Student: The starting design is a 118-residue nanobody against a MIF4G domain-containing protein from Oxyuridae. How does it sit?

Target: MSENRKQQLQVDALGVLSGIPAEKLADHLHQRWLSDECFYRLPAMILAHLYRVDESDGTLMSCCLMHLLSDFRARDSIRKTSPLMFRNSVKVLAEMFSVYRNFDAVVSECLNVPLFVSLQMLADKTASEKDIQVLAEILSSHGILLSTVKPKLCDDLVIQVRNHLCDSNFTSTTRRLLLKINDLWTYNWELDSAPECILSFYGKTSKEPEEVEPKPQKRFQYMEQESVV

Starting nanobody: QVQLVESGGGLVQPGGSLRLSCAASGFNIKYGILNWYRQVPGQGLEWVTSILLNFNTLYADSVKGRFTVSRDNPKSTVSLQMNSLKPEDTGVYYCMARKPFNPEPQHWGQGTQVTVSS

Co-folded model of the target and the binder:
């Protein structure tokens, strides 16, 4: 089957899904993203595809946006009812933030405060080990985007990660994740550019010979540029 | 058909206040980005303020602290409270509505004149 024909079959299948009333589909997605911890990537993937092939899907995206904002307004209640549902809502929010910025930069401004306040909650005084793990996963996946949008707030999150690394009694597995976030921050959220010893510590090894010049440490280079002011 | 109708413009002395209103019909403003623009004499259109779906507001630097935008979704209206008015605020004020994620169509009102002078 040709690549063009596979793409057309995917479009045809998603076209059937877009036949569902936008509000009802958004309600269904919302119920799933709160209850299913593995579902968090799928709503953003669906919206990104429907946006590319069907301009009428702006209604679905608006309905999903209202659900994200509603989840944020209810964040304390959601967290009290189920810490799992709260973690799921923050994971979806991070994925949707990434995608909505490509659709409409003005609309994505609505999500700046919800996203960063929710991320800070995952690192607050009542944070569980699972909350910190989710924060670390989100920073690992979206750190370069977050540091581009709100560099000061992103740095504040990294400081909170350092506080938990120092003060919290978490397992060594979690402490490795927190340490990884600090290394990612140091190497501008691109761990593959880190020295071999860092890659080996996290279970990534480069067995390929270094036949070309060594990779520079970009974090120190950027810090020198910032200190000029 | 979508209609936006501005009202509340007029003549006011420097330091005074005006409240503009924009009534929308044929457009569900609940799902809209609502904007105010102005045309200052001898210049093109200038963005003034936007109010988003979650009631977040954005302001041009020239009006921050003096202007306040609000929306009333049940009444299908957007309002602009203008305080501490200056002669440079003189112009025709337009409301504009669009859906998020769709730069078109943009729905424009006919405009309302604001004049700030002694």
């Amino acid at each position: 089957m040709s690549e063009n024909r596979k793409q057309q079959l995917q479009v045809d299948a998603l076209g059937v899904l877009s036949g569902i009333p936008a509000e009802k589909l958004a309600d269904h997605l919302h119920q799933r993203w709160l209850s299913d911890e593995c579902f968090y990537r799928l709503p953003a993937m669906i919206l990104a595809h429907l946006y590319r092939v069907d301009e009428s899907d702006g209604t679905l995206m608006s309905c999903c946006l209202m659900h994200l904002l509603s989840d944020f307004r209810a964040r304390d209640s959601i967290r009290k009812t189920s810490p799992l549902m709260f973690r799921n809502s923050v994971k979806v929010l991070a994925e949707m933030f990434s995608v909505y910025r490509n659709f409409d930069a003005v609309v994505s401004e609505c999500l700046n405060v919800p996203l960063f306040v929710s991320l800070q909650m995952l690192a607050d005084k009542t944070a569980s080990e699972k909350d910190i793990q989710v924060l670390a996963e989100i920073l690992s996946s979206h750190g370069i985007l977050l540091s581009t949008v709100k560099p000061k707030l992103c740095d504040d999150l990294v400081i909170q990660v350092r506080n938990h690394l120092c003060d919290s009694n978490f397992t060594s597995t979690t402490r490795r994740l927190l340490l990884k976030i600090n290394d990612l921050w140091t190497y501008n959220w691109e761990l593959d550019s880190a020295p071999e010893c860092i890659l080996s510590f996290y279970g990534k090894t480069s067995k390929e010979p270094e036949e070309v010049e060594p990779k520079p440490q970009k974090r120190f280079q950027y810090m020198e540029q910032e200190s000029v002011v | 058909q979508v209609q936006l109708v501005e009202s509340g413009g007029g003549l006011v002395q420097p330091g005074g206040s005006l409240r503009l209103s924009c009534a929308a019909s044929g457009f569900n403003i609940k799902y809209g980005i609502l904007n105010w623009y102005r045309q200052v004499p001898g210049q093109g259109l200038e963005w003034v303020t936007s109010i988003l779906l979650n009631f977040n507001t954005l302001y041009a630097d020239s009006v921050k602290g003096r202007f306040t935008v609000s929306r009333d979704n049940p009444k299908s209206t957007v309002s602009l409270q203008m305080n501490s008015l200056k002669p440079e605020d003189t112009g025709v004020y337009y409301c504009m509505a669009r859906k998020p994620f769709n730069p078109e169509p943009q729905h424009w009102g006919q405009g309302t004149q604001v004049t700030v002078s002694s």

Tutor: It lies across a mostly helical surface. With each chain numbered sequentially, rather than by an antibody scheme, its CDR1 residue Ile33 meets target Val107. In CDR2, Leu52 rests on target Cys110, Leu53 on Ser62 and Met66, and Asn54 on Leu69. In CDR3, Arg98 forms a salt bridge with target Asp104, while Phe101 nestles among target Met61, Tyr100, Phe103, Asp104 and Val107, its backbone hydrogen-bonding to Asp104.

All structures and binding effects here are computed judgments of a modelled interface, not measurements.

Student: What does p.Leu52Ile do to that design?

Tutor: Predicted binding is much stronger, and this becomes the working design. The side chain moves from target Cys110 to Val106. Binder Tyr31, Leu53 and Phe55 gain contacts with target Met66, Leu65 and Arg73 respectively, while binder Ile33 leaves Val107 and Asn54 leaves Leu69. Isoleucine is equally hydrophobic but branches nearer the backbone, so shape probably reseats the loops.

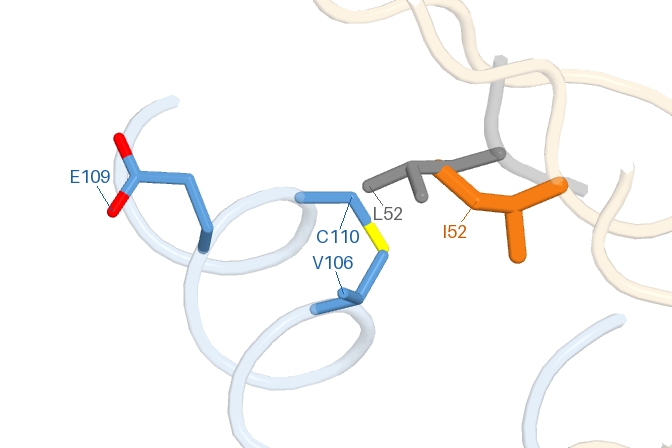
p.Leu52Ile beside target Val106, Glu109 and Cys110, with the old side chain gray, the new one orange and target residues blue. Only one of the repeated predictions is pictured each time, with dashes for its possible hydrogen bonds; the text follows the consensus of the predictions, so the two can differ.

Student: And p.Phe101Thr in CDR3?

Tutor: It is expected to reduce affinity, so the working design stands. Of the phenylalanine's target partners, threonine keeps only Met61, and the backbone hydrogen bond to Asp104 disappears. Binder Lys30 and Tyr31 find new contacts, but these apparently cannot make up for vacating a largely hydrophobic pocket.

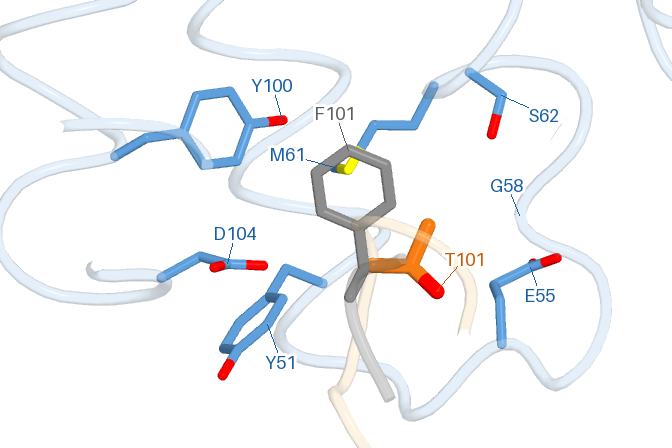
p.Phe101Thr with target Tyr51, Met61, Tyr100 and Asp104.

Student: How does p.Asn54Pro fare?

Tutor: Predicted binding is about the same, and the mutation is not kept. Asparagine only grazes target Met66, whereas proline sits against it. Binder Tyr31 also reaches target Ser62 and Cys63, and Leu53 reaches Leu69. Extra contacts need not mean a better design.

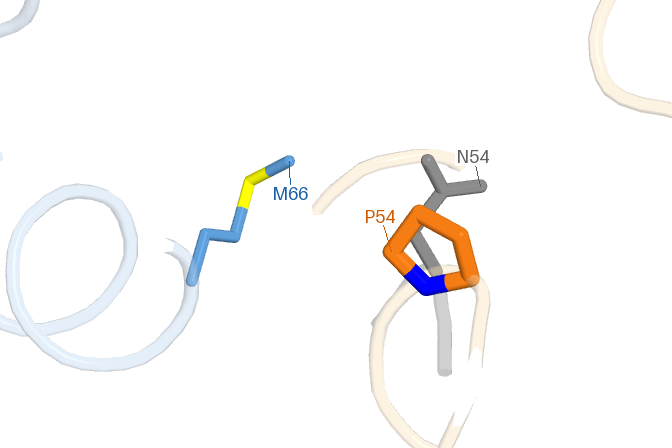
p.Asn54Pro next to target Met66.

Student: What about p.Asn54Leu, p.Phe55Leu and p.Phe101Pro together?

Tutor: This mutant is expected to reduce affinity sharply and is dropped. It has no reliable placement, so new contacts cannot be read. Binder Phe55 had covered target Leu69 and Arg73, and Phe101 had filled the pocket. Proline lacks both reach and a backbone NH, making it a plausible culprit, but the mutations cannot be separated.

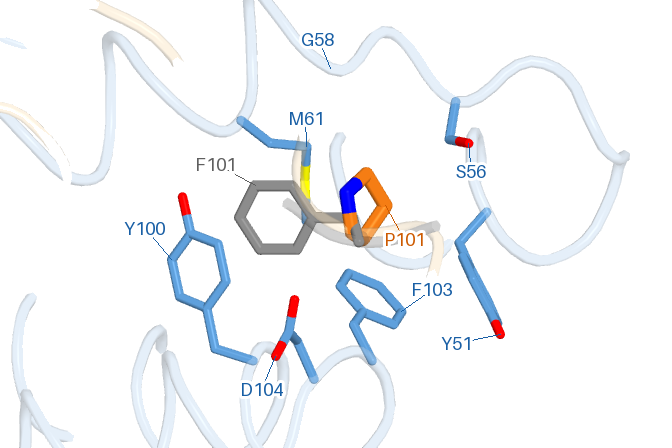
p.Phe101Pro with target Tyr51, Met61, Tyr100, Phe103 and Asp104.

Student: Suppose p.Phe55Leu comes with p.Phe101Ile and p.Asn102Gln.

Tutor: Predicted binding is weaker, so the working design stays. Binder Leu55 retains target Leu69 and Arg73, adding Met66 and a backbone hydrogen bond to Arg73. Ile101 keeps much of the pocket and gains target Tyr51, but loses Ser62 and Val107. Gln102 brushes target Ser56 and Gly58 instead of Asp57. These contacts don't reveal which mutation costs.

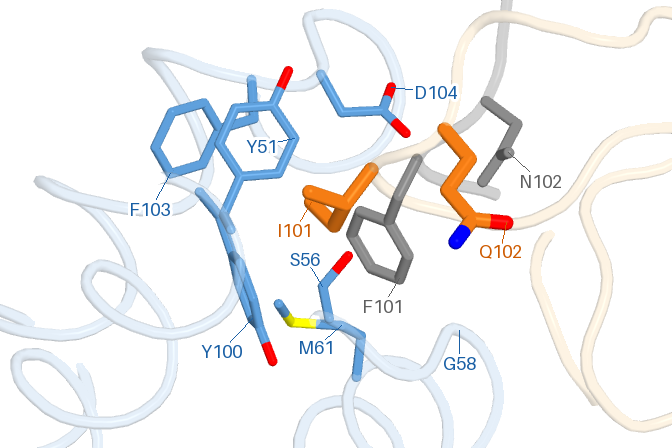
p.Phe101Ile and p.Asn102Gln near target Tyr51, Ser56, Gly58, Met61 and Tyr100.

Student: What happens with p.Pro100Gly?

Tutor: Predicted binding is much weaker, and proline stays. The mutant cannot be placed with confidence, although binder Pro100 only skims target Ser62 and Asp104. Proline restricts the backbone and glycine frees it, so the ring may hold CDR3 in shape for its neighbor to enter the pocket.

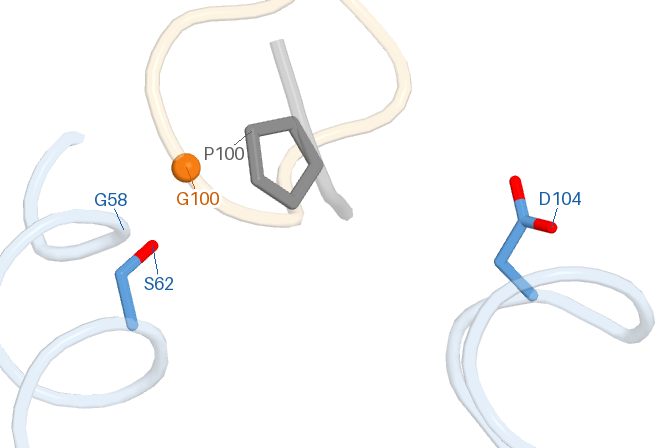
p.Pro100Gly near target Gly58, Ser62 and Asp104.

Student: And p.Phe101Val?

Tutor: It is expected to reduce affinity greatly and is discarded, with no dependable binding position emerging. Valine is hydrophobic but, like threonine, probably too short to span target Met61, Tyr100 and Phe103. Why it fares even worse than threonine is unclear.

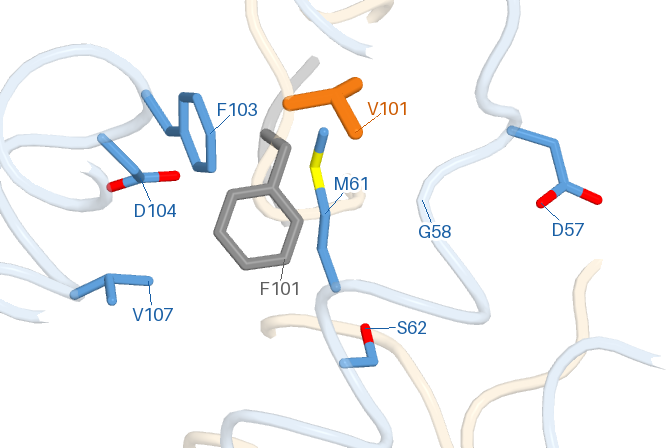
p.Phe101Val with target Met61, Phe103, Asp104 and Val107.

Student: What comes of combining p.Phe55Gly, p.Asn56Thr and p.Phe101Met?

Tutor: Together they are expected to enhance affinity greatly, and all enter the working design. The nanobody shifts. Met101 keeps target Met61, Tyr100, Phe103 and the backbone bond to Asp104, while trading Ser62 and Val107 for Leu47, Tyr51 and Val99. Gly55 gives up target Leu69 and Arg73, and Thr56 keeps Cys110 but not Leu69.

Elsewhere, binder Tyr31 moves from target Met66 to Ser62 and Cys63, and Ile33 and Ile52 lose their hold on Val106. Flexible methionine may thread deeper into the pocket, but no mutant isolates its contribution.

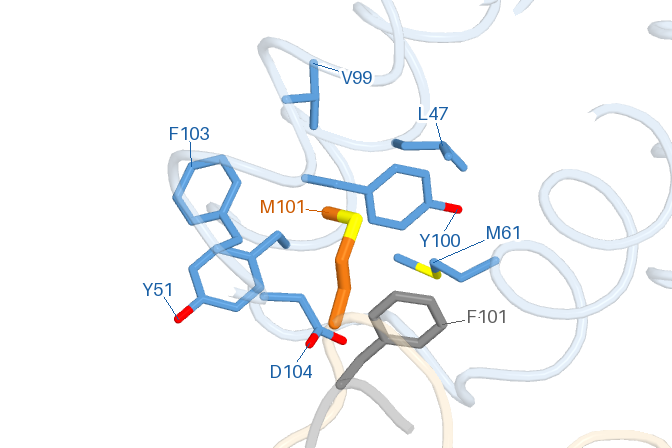
p.Phe101Met among target Leu47, Tyr51, Met61, Val99, Tyr100 and Phe103.

Student: How about p.Tyr31Ile, p.Ile33Thr and p.Leu58Gly?

Tutor: Predicted binding is far weaker, so none is kept, and the mutant's placement is uncertain. Binder Tyr31 had hydrogen-bonded to target Glu23 and lain against Ser62 and Cys63. Ile33 made only glancing contacts, while Leu58 covered target Val106, Glu109 and Cys110. Losing both a hydroxyl and hydrophobic bulk could explain it, though blame cannot be divided.

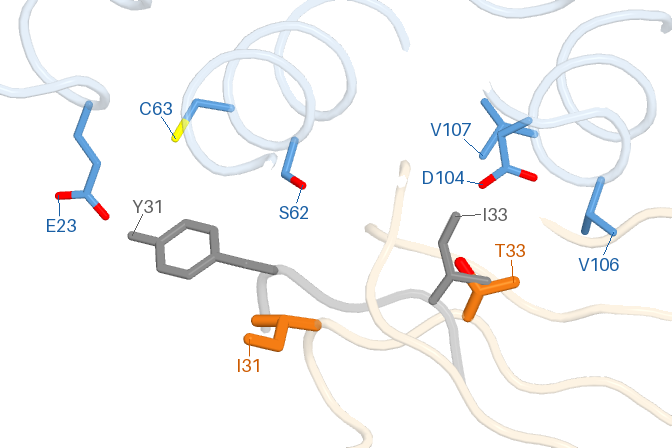
p.Tyr31Ile and p.Ile33Thr with target Glu23, Ser62, Cys63, Val106 and Val107.

Student: What does p.Pro100Val do?

Tutor: It is expected to reduce affinity, and proline again stays. In the shifted pose, binder Pro100 touches target Met61, Ser62 and Leu65; valine exchanges Leu65 for target Tyr100. With the packing so similar, this fits the idea that the ring's backbone restraint matters.

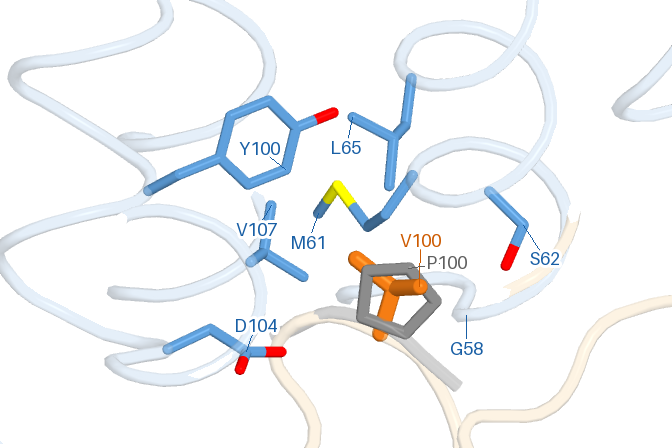
p.Pro100Val beside target Met61, Ser62, Leu65 and Tyr100.

Student: And p.Ile33Met alone?

Tutor: Predicted binding is much weaker, leaving the working design unchanged. No trustworthy pose results, which the isoleucine's faint contacts with target Asp104, Val106 and Val107 don't explain. Perhaps its compact, branched shape supports the neighboring loops.

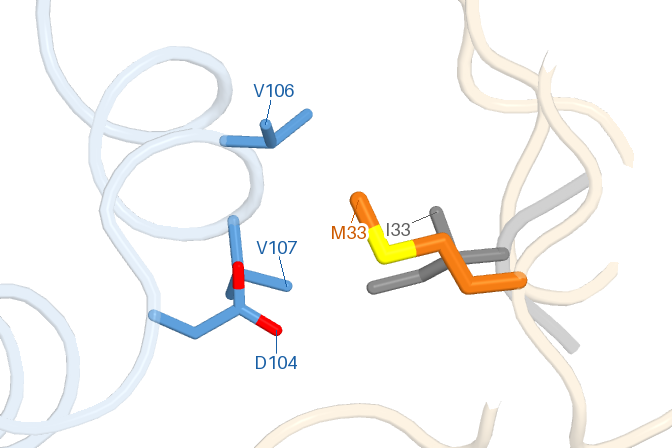
p.Ile33Met near target Asp104, Val106 and Val107.

Student: What is the effect of p.Asn102Lys?

Tutor: It is expected to enhance affinity and joins the working design. Asparagine hydrogen-bonded to the backbone of target Asp57. Lysine instead forms a salt bridge with target Asp54, bonds to the Ser56 backbone and lies along Gly58 and Met61. A long, positive side chain seems to suit this acidic loop, even though binder Pro100 loses Met61.

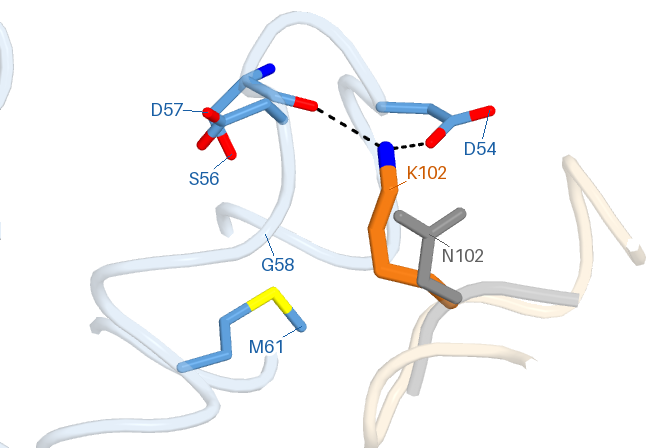
p.Asn102Lys with target Asp54, Ser56, Asp57, Gly58 and Met61.

Student: What if p.Ile52Leu restores the original residue?

Tutor: Predicted binding is far weaker, so isoleucine stays. It now bridges target Leu69 and Cys110, whereas leucine reaches only Cys110. A new salt bridge from binder Lys99 to target Asp57 does not compensate. Isoleucine is thus preferred in both poses, presumably for its shape.

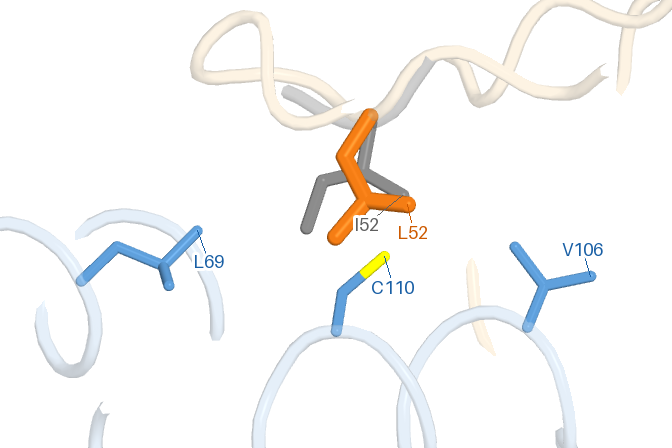
p.Ile52Leu beside target Leu69, Val106 and Cys110.

Student: And p.Asn54Asp with p.Lys99Ile and p.Glu104Lys?

Tutor: Expected affinity is essentially unchanged, and the mutant is not adopted. Binder Asp54 keeps target Leu69 and adds a salt bridge and backbone hydrogen bond to Arg73. Ile99 keeps target Gly58 but loses the lysine's hydrogen bonds to Thr59 and the Asp57 backbone, and Lys102 slips off Gly58 and so loses some packing. Binder position 104 makes no lasting contact either way. Gains and losses may cancel.

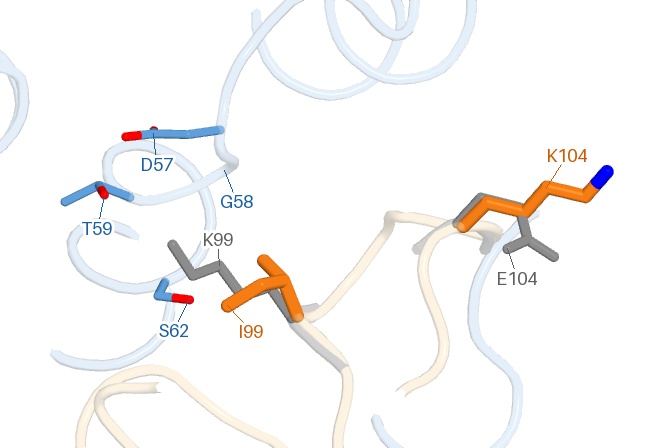
p.Lys99Ile and p.Glu104Lys with target Asp57, Gly58, Thr59 and Ser62.

Student: How does p.Leu53Phe turn out?

Tutor: It is expected to reduce affinity substantially, so leucine remains. Both side chains meet target Ser62, Leu65 and Met66. However, binder Lys102 comes away from target Gly58 and Met61, while Tyr31 gains packing against Glu23. The larger ring may wedge against the helix and unsettle CDR3.

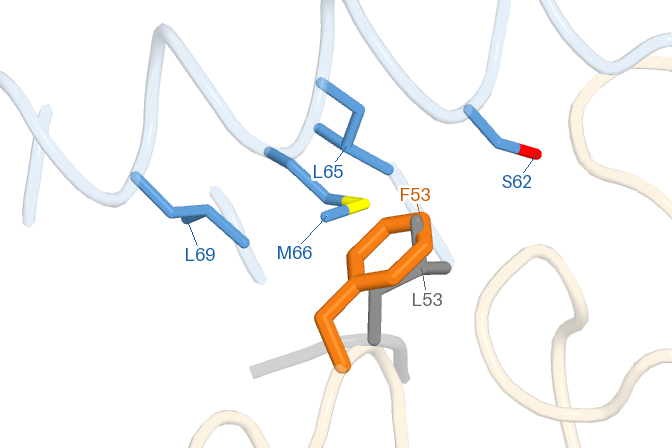
p.Leu53Phe against target Ser62, Leu65, Met66 and Leu69.

Student: What about p.Arg98Ile?

Tutor: Predicted binding is much weaker, with no convincing pose, and arginine stays. Uncharged isoleucine cannot replace the salt bridge to target Asp104, which likely anchors CDR3 beside the pocket.

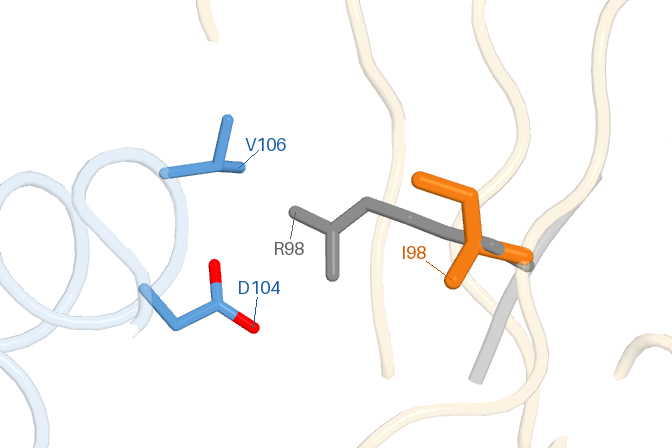
p.Arg98Ile, laid onto the earlier design's pose, with target Asp104 and Val106.

Student: And p.Ile52Val, p.Leu58Arg and p.Arg98His together?

Tutor: They are expected to reduce affinity severely and are not kept; the mutant has no well-defined placement. Valine shortens the side chain spanning target Leu69 and Cys110, arginine puts charge by Val106, and mostly neutral histidine is a poor partner for Asp104. Any of these could contribute.

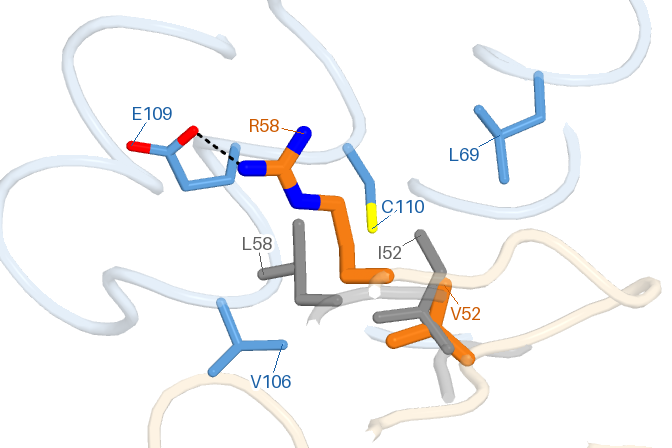
p.Leu58Arg and p.Ile52Val near target Leu69, Val106, Glu109 and Cys110.

Student: Which design is best overall?

Tutor: The one carrying p.Leu52Ile, p.Phe55Gly, p.Asn56Thr, p.Phe101Met and p.Asn102Lys. Its interface is confidently modelled, and its predicted binding is far stronger than the starting design's.

Its sequence is: QVQLVESGGGLVQPGGSLRLSCAASGFNIKYGILNWYRQVPGQGLEWVTSIILNGTTLYADSVKGRFTVSRDNPKSTVSLQMNSLKPEDTGVYYCMARKPMKPEPQHWGQGTQVTVSS

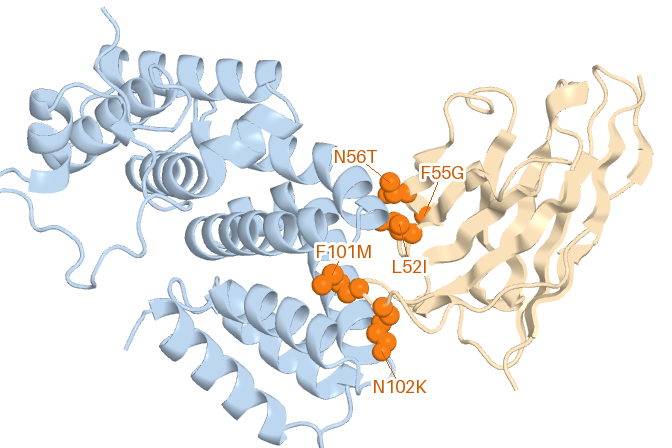
The whole final complex, with the target pale blue, the binder pale orange and side chains that differ from the start as orange spheres.

Student: So what does this target want from a binder?

Tutor: In CDR3, the predictions favor a long hydrophobic side chain at 101 for the pocket lined by target Leu47, Tyr51, Met61, Val99, Tyr100 and Phe103, with proline just before it. Positive charges flank them: binder Arg98 for target Asp104, and binder Lys102 for target Asp54.

In CDR2, they favor precisely shaped aliphatic residues: Ile52 between target Leu69 and Cys110, and Leu53 against Ser62, Leu65 and Met66. Binder Tyr31 and Leu58 extend the interface, though neither is tested alone, while binder position 54 appears more tolerant.

They argue against short side chains at 101, glycine or valine at 100, removing the charge at 98, leucine at 52 and aromatic bulk at 53. Even lightly contacting positions can be sensitive, as methionine at 33 shows.